Side chains at the interface of a minibinder for CML34

The starting design was a helical minibinder of 94 residues, modelled with its third and fourth helices lying against the probable calcium-binding protein CML34 from Brassicaceae. All structures here were predicted, and every effect on binding was computed from their interfaces rather than measured.

The target sequence was: MSAKRVFEKFDKNKDGKLSLDEFREVALAFSPYFTQEDIVKFFEEIDVDGNGELNADEFTSCIEKMLKEVFVFCDVDGDGKIPASESYVTMTSLGKKFTEETSAEKVRAADVDGDGYLNFDEFMALVIGDI

The starting binder was: SKKERRKEEKEIKEIAKELLEERQKEDKDKKKVEELLEKLREKIKEGLAFWEANADLDDREDRIVLHQLRKRNEAFKNGNESFLMIALEIFKNR

This is the structural model for those sequences.
Amino acid sequence: MSAKRVFEKFDKNKDGKLSLDEFREVALAFSPYFTQEDIVKFFEEIDVDGNGELNADEFTSCIEKMLKEVFVFCDVDGDGKIPASESYVTMTSLGKKFTEETSAEKVRAADVDGDGYLNFDEFMALVIGDI
Amino acid sequence: SKKERRKEEKEIKEIAKELLEERQKEDKDKKKVEELLEKLREKIKEGLAFWEANADLDDREDRIVLHQLRKRNEAFKNGNESFLMIALEIFKNR
Repeated sequence: MSAKRVFEKFDKNKDGKLSLDEFREVALAFSPYFTQEDIVKFFEEIDVDGNGELNADEFTSCIEKMLKEVFVFCDVDGDGKIPASESYVTMTSLGKKFTEETSAEKVRAADVDGDGYLNFDEFMALVIGDI
Repeated sequence: SKKERRKEEKEIKEIAKELLEERQKEDKDKKKVEELLEKLREKIKEGLAFWEANADLDDREDRIVLHQLRKRNEAFKNGNESFLMIALEIFKNR
């Protein structure tokens, strides 16, 4: 799952743009901890031309940058990988509705080489794929 | 000391919890939010100063604490409140 696929999923009228209401759905699917004020502020910062809608490039770049910051926060050793257990804690902390059993299954599936660690692409696919 | 480490973490967690709860209210007290953010910023700075001076870099738990305090401090400096809220929630759940 990529940020572009998330954009396409929530662009319900397929006009290549997200309204504030569509963006709100994305933000709350990502984490219920975003307040309405956070969502509006973030939308307005991304919507540089002020036309009231986001294009795919604006949204995609922002989501990938945000997820990279979360990943770097978890990547304590700076080696480009996080332990699978950190991914579960992160998913739960973001408010994702996982059971521990379901989360372990999803993390194992994302861990392509089976070494118990996720790289950024695997982490992003896991976080976004549940949206 | 280990006891001092846990006391600092507990204080940050308590402020973070109160901040997150107030931010979620429809009629939140904006002055209270600002005061809690400033209080949290000062506690993060105090904790970072302590851990920069005292962390045992051969101890993975010490490296985790120091790394996360650095990232929280960076988030305040950059004005990235959404990332700060996520990072605080991860810290709270550990």

The binder's His67, Gln68 and Lys71 in helix 3, and Phe83, Ala87 and Ile90 in helix 4, gathered around target Phe73. Helix 4 also reached target Tyr33, Phe34, Ser93 and Leu94, while binder arginines and a lysine formed salt bridges with target Glu37, Asp38, Asp77 and Glu86. Each mutant was made from, and compared with, the best design so far, called the baseline.

The first mutant put valine in place of Gln68 and isoleucine in place of Ala87, both of which had rested against target Phe73. It ranked lower and was set aside. The prediction could not place this binder reliably, so there were no new contacts to interpret. Two branched side chains may have crowded the ring, but neither could be blamed individually.

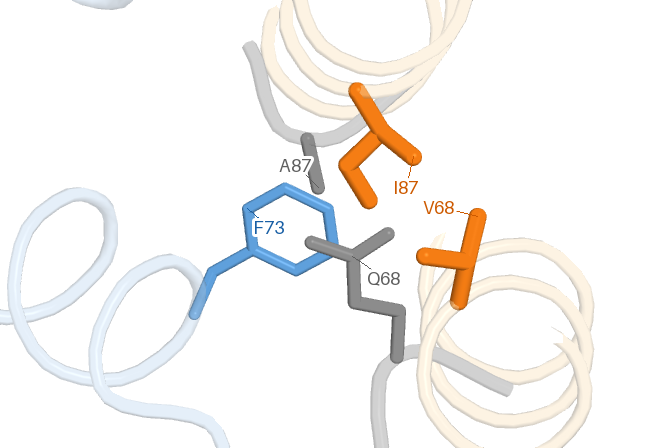
Valine in place of Gln68 and isoleucine in place of Ala87 near target Phe73, with old side chains gray, new ones orange and target residues blue. These views use one predicted model apiece and draw its polar contacts as dashes; some don't hold up in repeat predictions, and the text doesn't count them.

In helix 4 came isoleucine in place of Ser82, which had touched target Phe34, and arginine in place of Glu89, which had lain against target Tyr33 and Ser93. The pair was predicted to strengthen binding greatly, and this mutant became the baseline. Ile82 reached target Phe34, Asp38 and Phe42, while Arg89 kept the glutamate's partners. Elsewhere, binder Gln68 gained a hydrogen bond to the backbone of target Phe73. Isoleucine probably filled an aromatic recess better than serine, and arginine may have suited the acidic target, though their contributions were not separated.

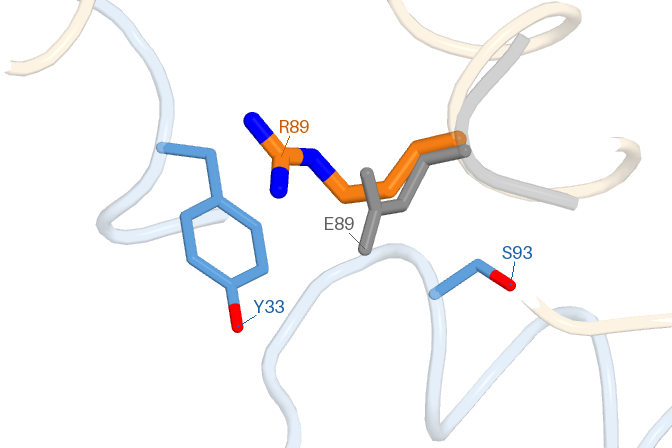
Arginine in place of Glu89, with target Tyr33 and Ser93.

The next mutant combined isoleucine in place of Phe83, which had contacted target Glu69, Val70 and Phe73, with methionine in place of Arg89, beside target Tyr33 and Ser93. It ranked far lower. Ile83 touched target Met66 and Glu69 but no longer Val70 or Phe73, while Met89 retained the arginine's neighbours. Losing the aromatic ring, the positive charge or both could have accounted for the drop.

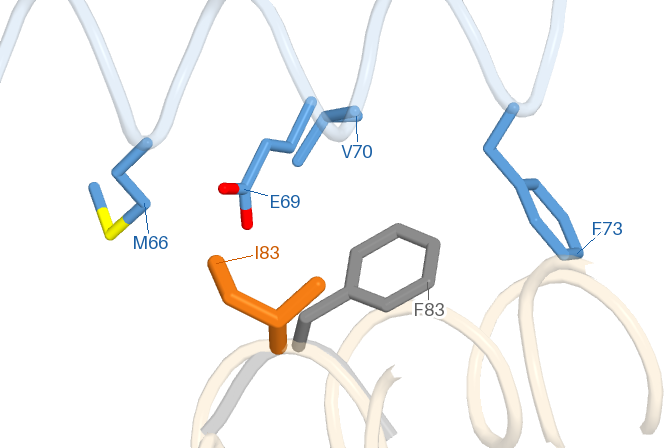
Isoleucine in place of Phe83, with target Met66, Glu69, Val70 and Phe73.

In helix 3, histidine was tried in place of Arg63, which in this baseline only grazed target Val76 and Asp77. The substitution was predicted to weaken binding. His63 settled against Val76, so the contacts offered no clear explanation. A shorter, mostly neutral side chain may have given up some attraction to the nearby aspartate.

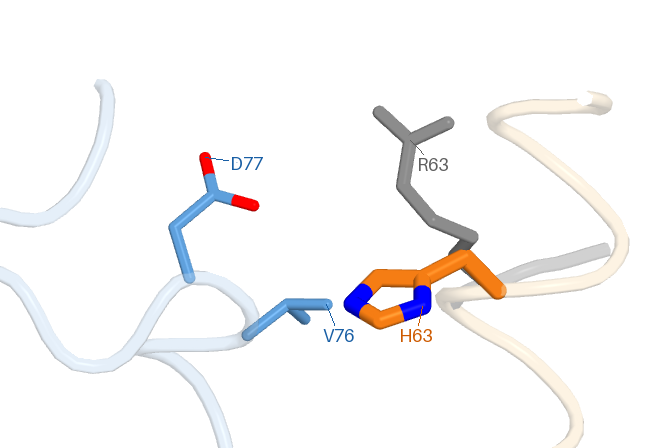
Histidine in place of Arg63, with target Val76 and Asp77.

In the loop before helix 4, methionine went in place of Asn80, which had formed a hydrogen bond with target Glu69. This mutant ranked far below the baseline. Met80 lay against target Phe42 instead, while binder His67 lost its hydrogen bonds to the backbone of target Val72 and Phe73, and binder Ile64 left target Val76. A hydrophobic side chain finding a new partner may have disturbed the seating of helix 3.

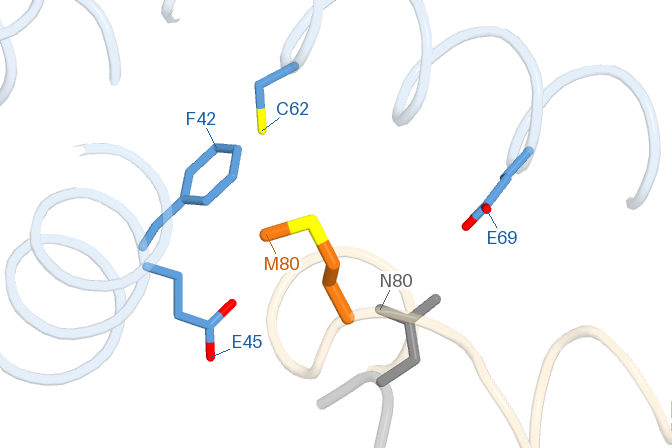
Methionine in place of Asn80, with target Phe42, Glu45, Cys62 and Glu69.

Next came leucine in place of Lys71, a helix 3 residue that had leaned on target Phe73. The mutant ranked higher and became the baseline. Leu71 touched both Val72 and Phe73 of the target, and the binder's neighbouring Arg72 now met Phe73 too. Leucine probably covered this nonpolar patch without the cost of drawing a charged group away from water.

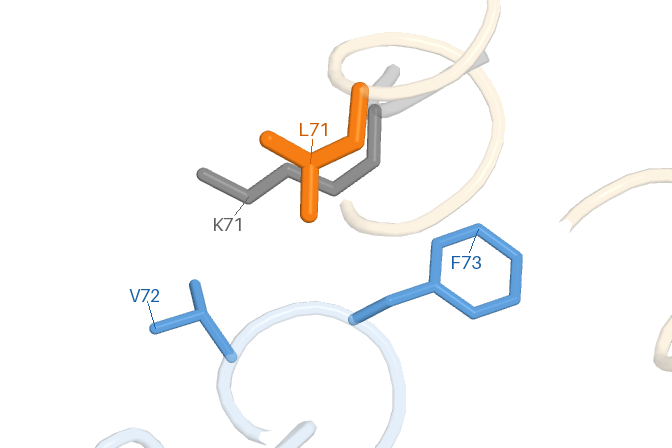
Leucine in place of Lys71, with target Val72 and Phe73.

Valine was then put in place of Arg89, which had stretched along target Tyr33 and Ser93. Binding was predicted to weaken sharply. Val89 still touched both residues, so the list of partners did not explain the result. Arginine's reach and charge may have mattered, and valine is also less comfortable in a helix.

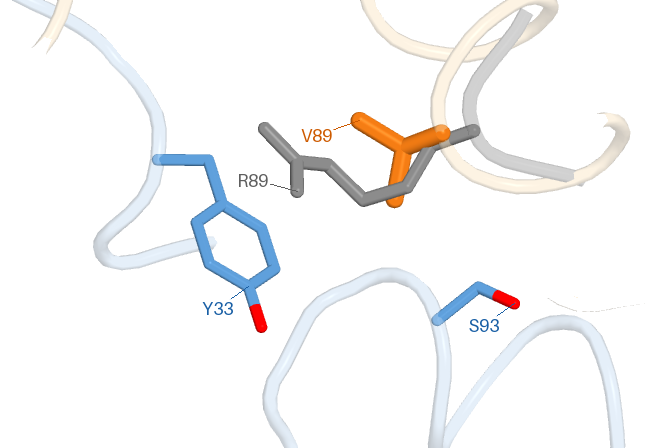
Valine in place of Arg89, with target Tyr33 and Ser93.

Another helix 3 mutant carried isoleucine in place of Arg72, which had come into contact with target Phe73. It was predicted to strengthen binding and was carried forward as the baseline. Ile72 kept that contact, and binder Arg60 gained a salt bridge with target Glu86. As at the adjacent position, a compact hydrocarbon seemed to suit the ring's surroundings better than a long, charged side chain.

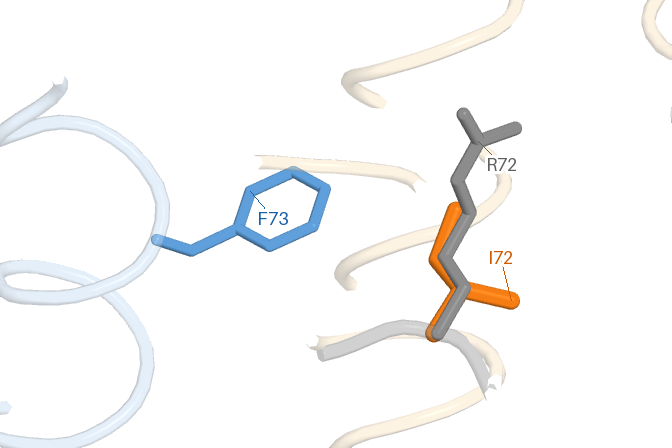
Isoleucine in place of Arg72, with target Phe73.

Back in the loop, histidine was tried in place of Asn80, the hydrogen-bonding partner of target Glu69. The ranking was essentially unchanged, and the baseline stayed. His80 preserved the bond, plausibly because its ring can donate one much as an amide does. Binder Ile86 lost contact with target Leu94, and binder Arg94 lost its salt bridge to target Glu86, with no evident net cost.

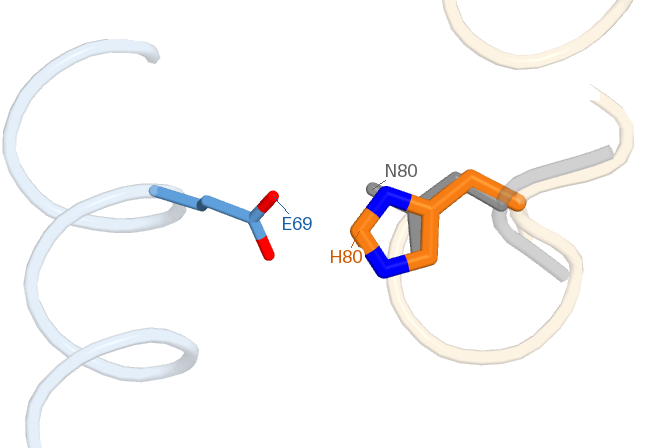
Histidine in place of Asn80, with target Glu69.

At the start of helix 4, tyrosine went in place of Glu81, which had formed a salt bridge with target Lys41. This mutant ranked about level with the baseline and was not kept. Tyr81 only brushed the lysine, while binder Ile86 gained contact with target Phe34. Either the salt bridge contributed little, as is common near solvent, or the added packing made up for it.

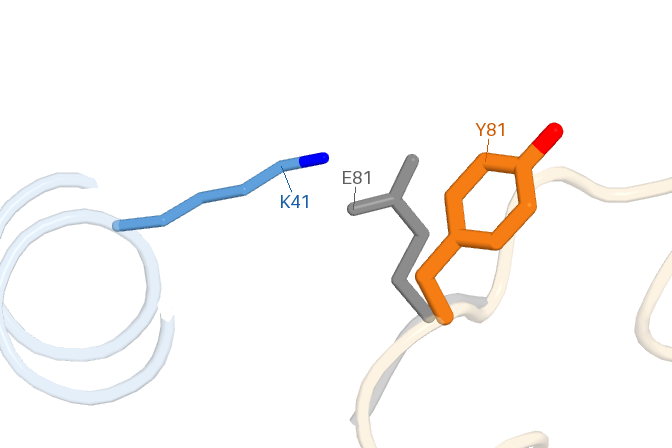
Tyrosine in place of Glu81, with target Lys41.

Further along that helix came proline in place of Arg89, the neighbour of target Tyr33 and Ser93. The mutant ranked far lower. Pro89 kept only Tyr33, and the binder shifted, with helix 1 gaining contacts at target Tyr33 and Thr35 while helix 3 lost its salt bridges to target Asp77 and Glu86. Proline lacks the backbone hydrogen that a helix relies on, so a distortion of helix 4 may have spread across the interface.

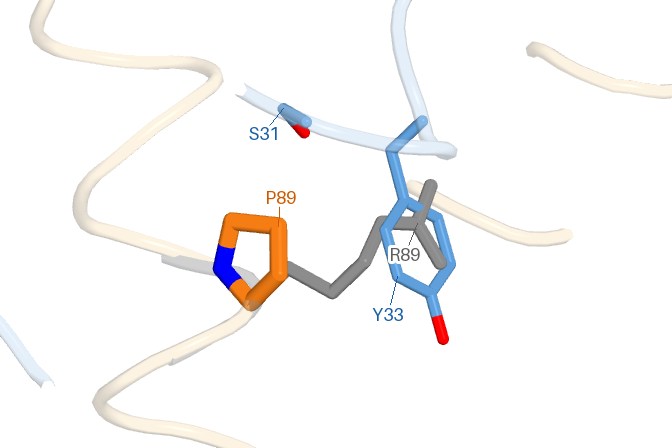
Proline in place of Arg89, with target Ser31 and Tyr33 and the old binder laid onto the new pose.

The following mutant had valine in place of Gln24 in helix 1 and tryptophan in place of Ile90 in helix 4. Gln24 had touched target Tyr33 and hydrogen-bonded to its backbone, and Ile90 had sat among target Phe73, Thr90 and Ser93. Together the substitutions were predicted to weaken binding. Val24 scarcely reached Tyr33, whereas Trp90 added target Cys74, Glu86 and Val89 and a hydrogen bond to target Thr90. The missing glutamine bond or the bulk of tryptophan may have outweighed those additions.

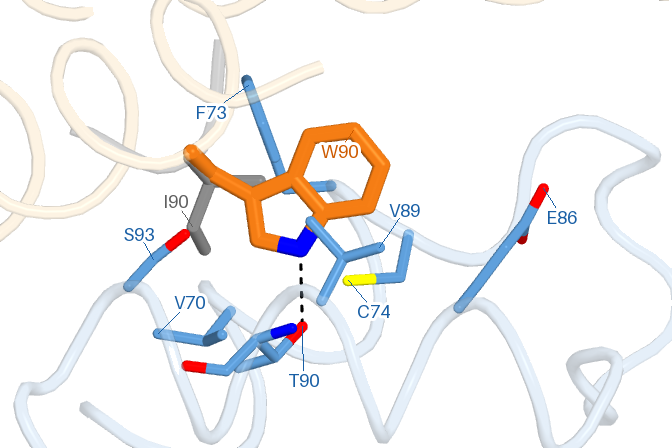
Tryptophan in place of Ile90, with target Val70, Phe73, Cys74, Glu86, Val89, Thr90 and Ser93.

Proline in place of Arg63 was then paired with leucine in place of Arg94, at the binder's end. These arginines had formed salt bridges with target Asp77 and Glu86, respectively. The mutant ranked far below the baseline. No dependable arrangement of the complex emerged, leaving the cause uncertain. Removing two positive charges and putting proline into helix 3 were both plausible contributors.

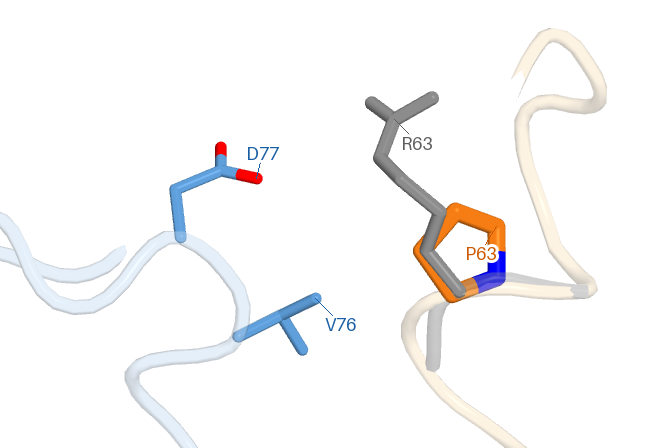
Proline in place of Arg63, with target Val76 and Asp77 and the mutant laid onto the earlier design's pose.

Another pairing put lysine in place of Arg60, the helix 3 partner of target Glu86, and proline in place of Arg89, beside target Tyr33 and Ser93. It was predicted to weaken binding greatly. The binder moved, Lys60 met target Tyr88 and formed a salt bridge with target Glu100, and Pro89 touched only Tyr33. Binder Arg63, Ile64 and His67 each lost an interaction. Since this proline alone had produced a similar shift and drop, it was the likelier cause.

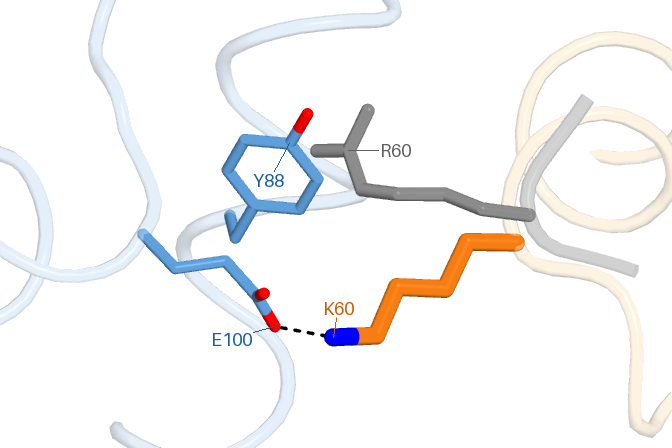
Lysine in place of Arg60, with target Tyr88 and Glu100 and the old binder laid onto the new pose.

Leucine was tried in place of Ile90, which had nestled against target Phe73, Thr90 and Ser93. Predicted binding hardly changed, and isoleucine was retained. Leu90 kept all three partners, although binder Arg60 lost its salt bridge to target Glu86. The site apparently accepted either branching pattern in a side chain of this size.

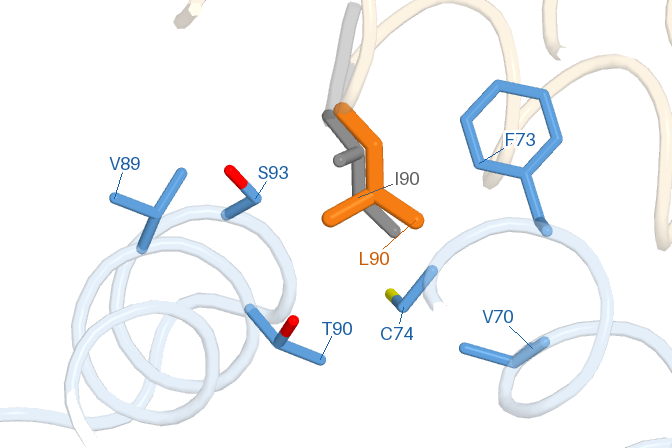
Leucine in place of Ile90, with target Val70, Phe73, Cys74, Val89, Thr90 and Ser93.

Threonine in place of Ile90 brought a smaller, polar side chain to the same three target residues. This mutant ranked about the same, leaving the baseline in place. The threonine touched only target Phe73, which suggested that this position's contacts with target Thr90 and Ser93 were dispensable.

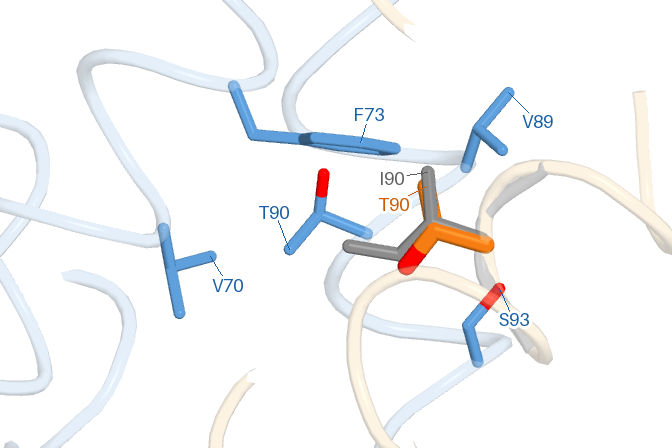
Threonine in place of Ile90, with target Val70, Phe73, Val89, Thr90 and Ser93.

In the loop, glutamate went in place of Asn80, which had hydrogen-bonded to target Glu69. Binding was predicted to stay much as it was, and the substitution was not adopted. Glu80 sat close to the like charge of Glu69, and binder Arg94 lost its salt bridge, but binder Ile82 and Ile86 gained contacts with target Met66 and Phe34, respectively. That packing may have offset the repulsion. The loop's hydrogen bond thus seemed inessential, and its loss alone was unlikely to explain the methionine result.

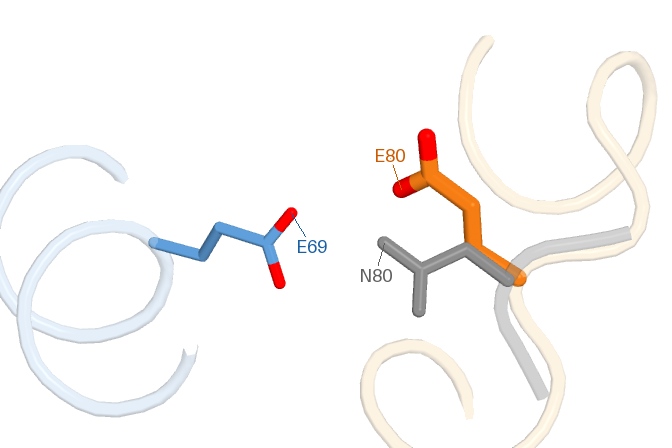
Glutamate in place of Asn80, with target Glu69.

Phenylalanine was put in place of Ile90, amid target Phe73, Thr90 and Ser93. The mutant ranked roughly level, and the baseline stood. Phe90 kept those partners and added target Val70, Cys74 and Leu94, while binder Ile86 lost Leu94 and binder Arg60 lost its salt bridge. The ring appeared to redistribute contacts without improving the overall fit.

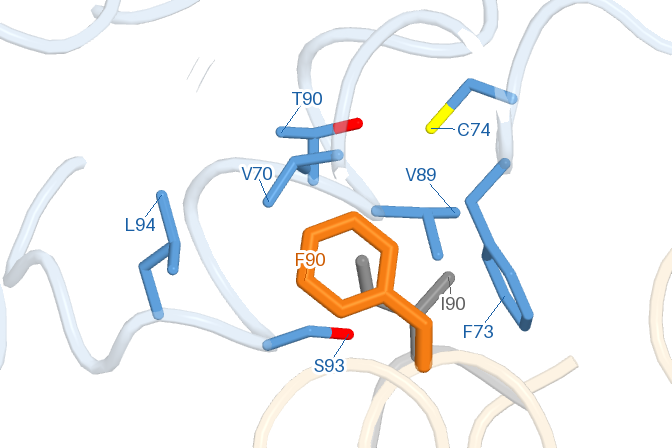
Phenylalanine in place of Ile90, with target Val70, Phe73, Cys74, Val89, Thr90, Ser93 and Leu94.

The best design overall carried isoleucine in place of Ser82, arginine in place of Glu89, leucine in place of Lys71 and isoleucine in place of Arg72. It ranked far higher than the start, and its interface was predicted with confidence.

Its sequence was: SKKERRKEEKEIKEIAKELLEERQKEDKDKKKVEELLEKLREKIKEGLAFWEANADLDDREDRIVLHQLRLINEAFKNGNEIFLMIALRIFKNR

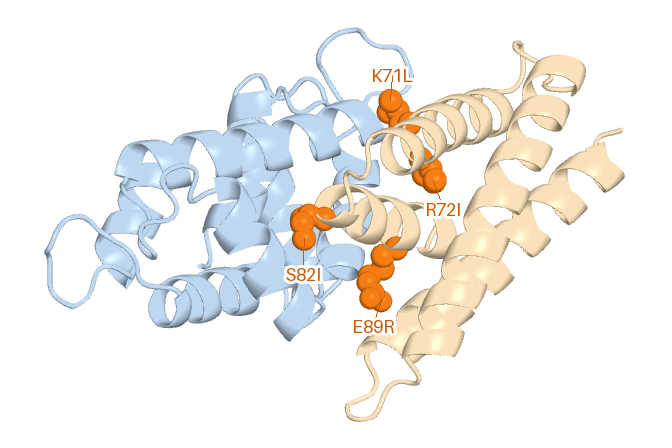
The whole final complex, with the target pale blue, the binder pale orange and the side chains that differ from the start as orange spheres.

For this target, the predictions favored a hydrophobic surround for Phe73. Binder Leu71 and Ile72 each improved on a charged residue there, alongside the retained Phe83 and Ala87, while binder His67 and Gln68 bonded to the target backbone. On helix 4, the favored combination was a nonpolar Ile82 against target Phe34 and Phe42 with a long, positive Arg89 along target Tyr33 and Ser93, and every mutant that replaced that arginine ranked far lower. Near target Asp77, arginine was preferred to histidine at binder position 63.

There was more freedom at binder position 90, which accepted leucine, threonine and phenylalanine, and at position 80, which accepted the polar histidine and glutamate. The predictions argued against methionine in that loop, against valine at position 89, against proline within the contacting helices, and against choosing a larger side chain merely because it touched more of the target.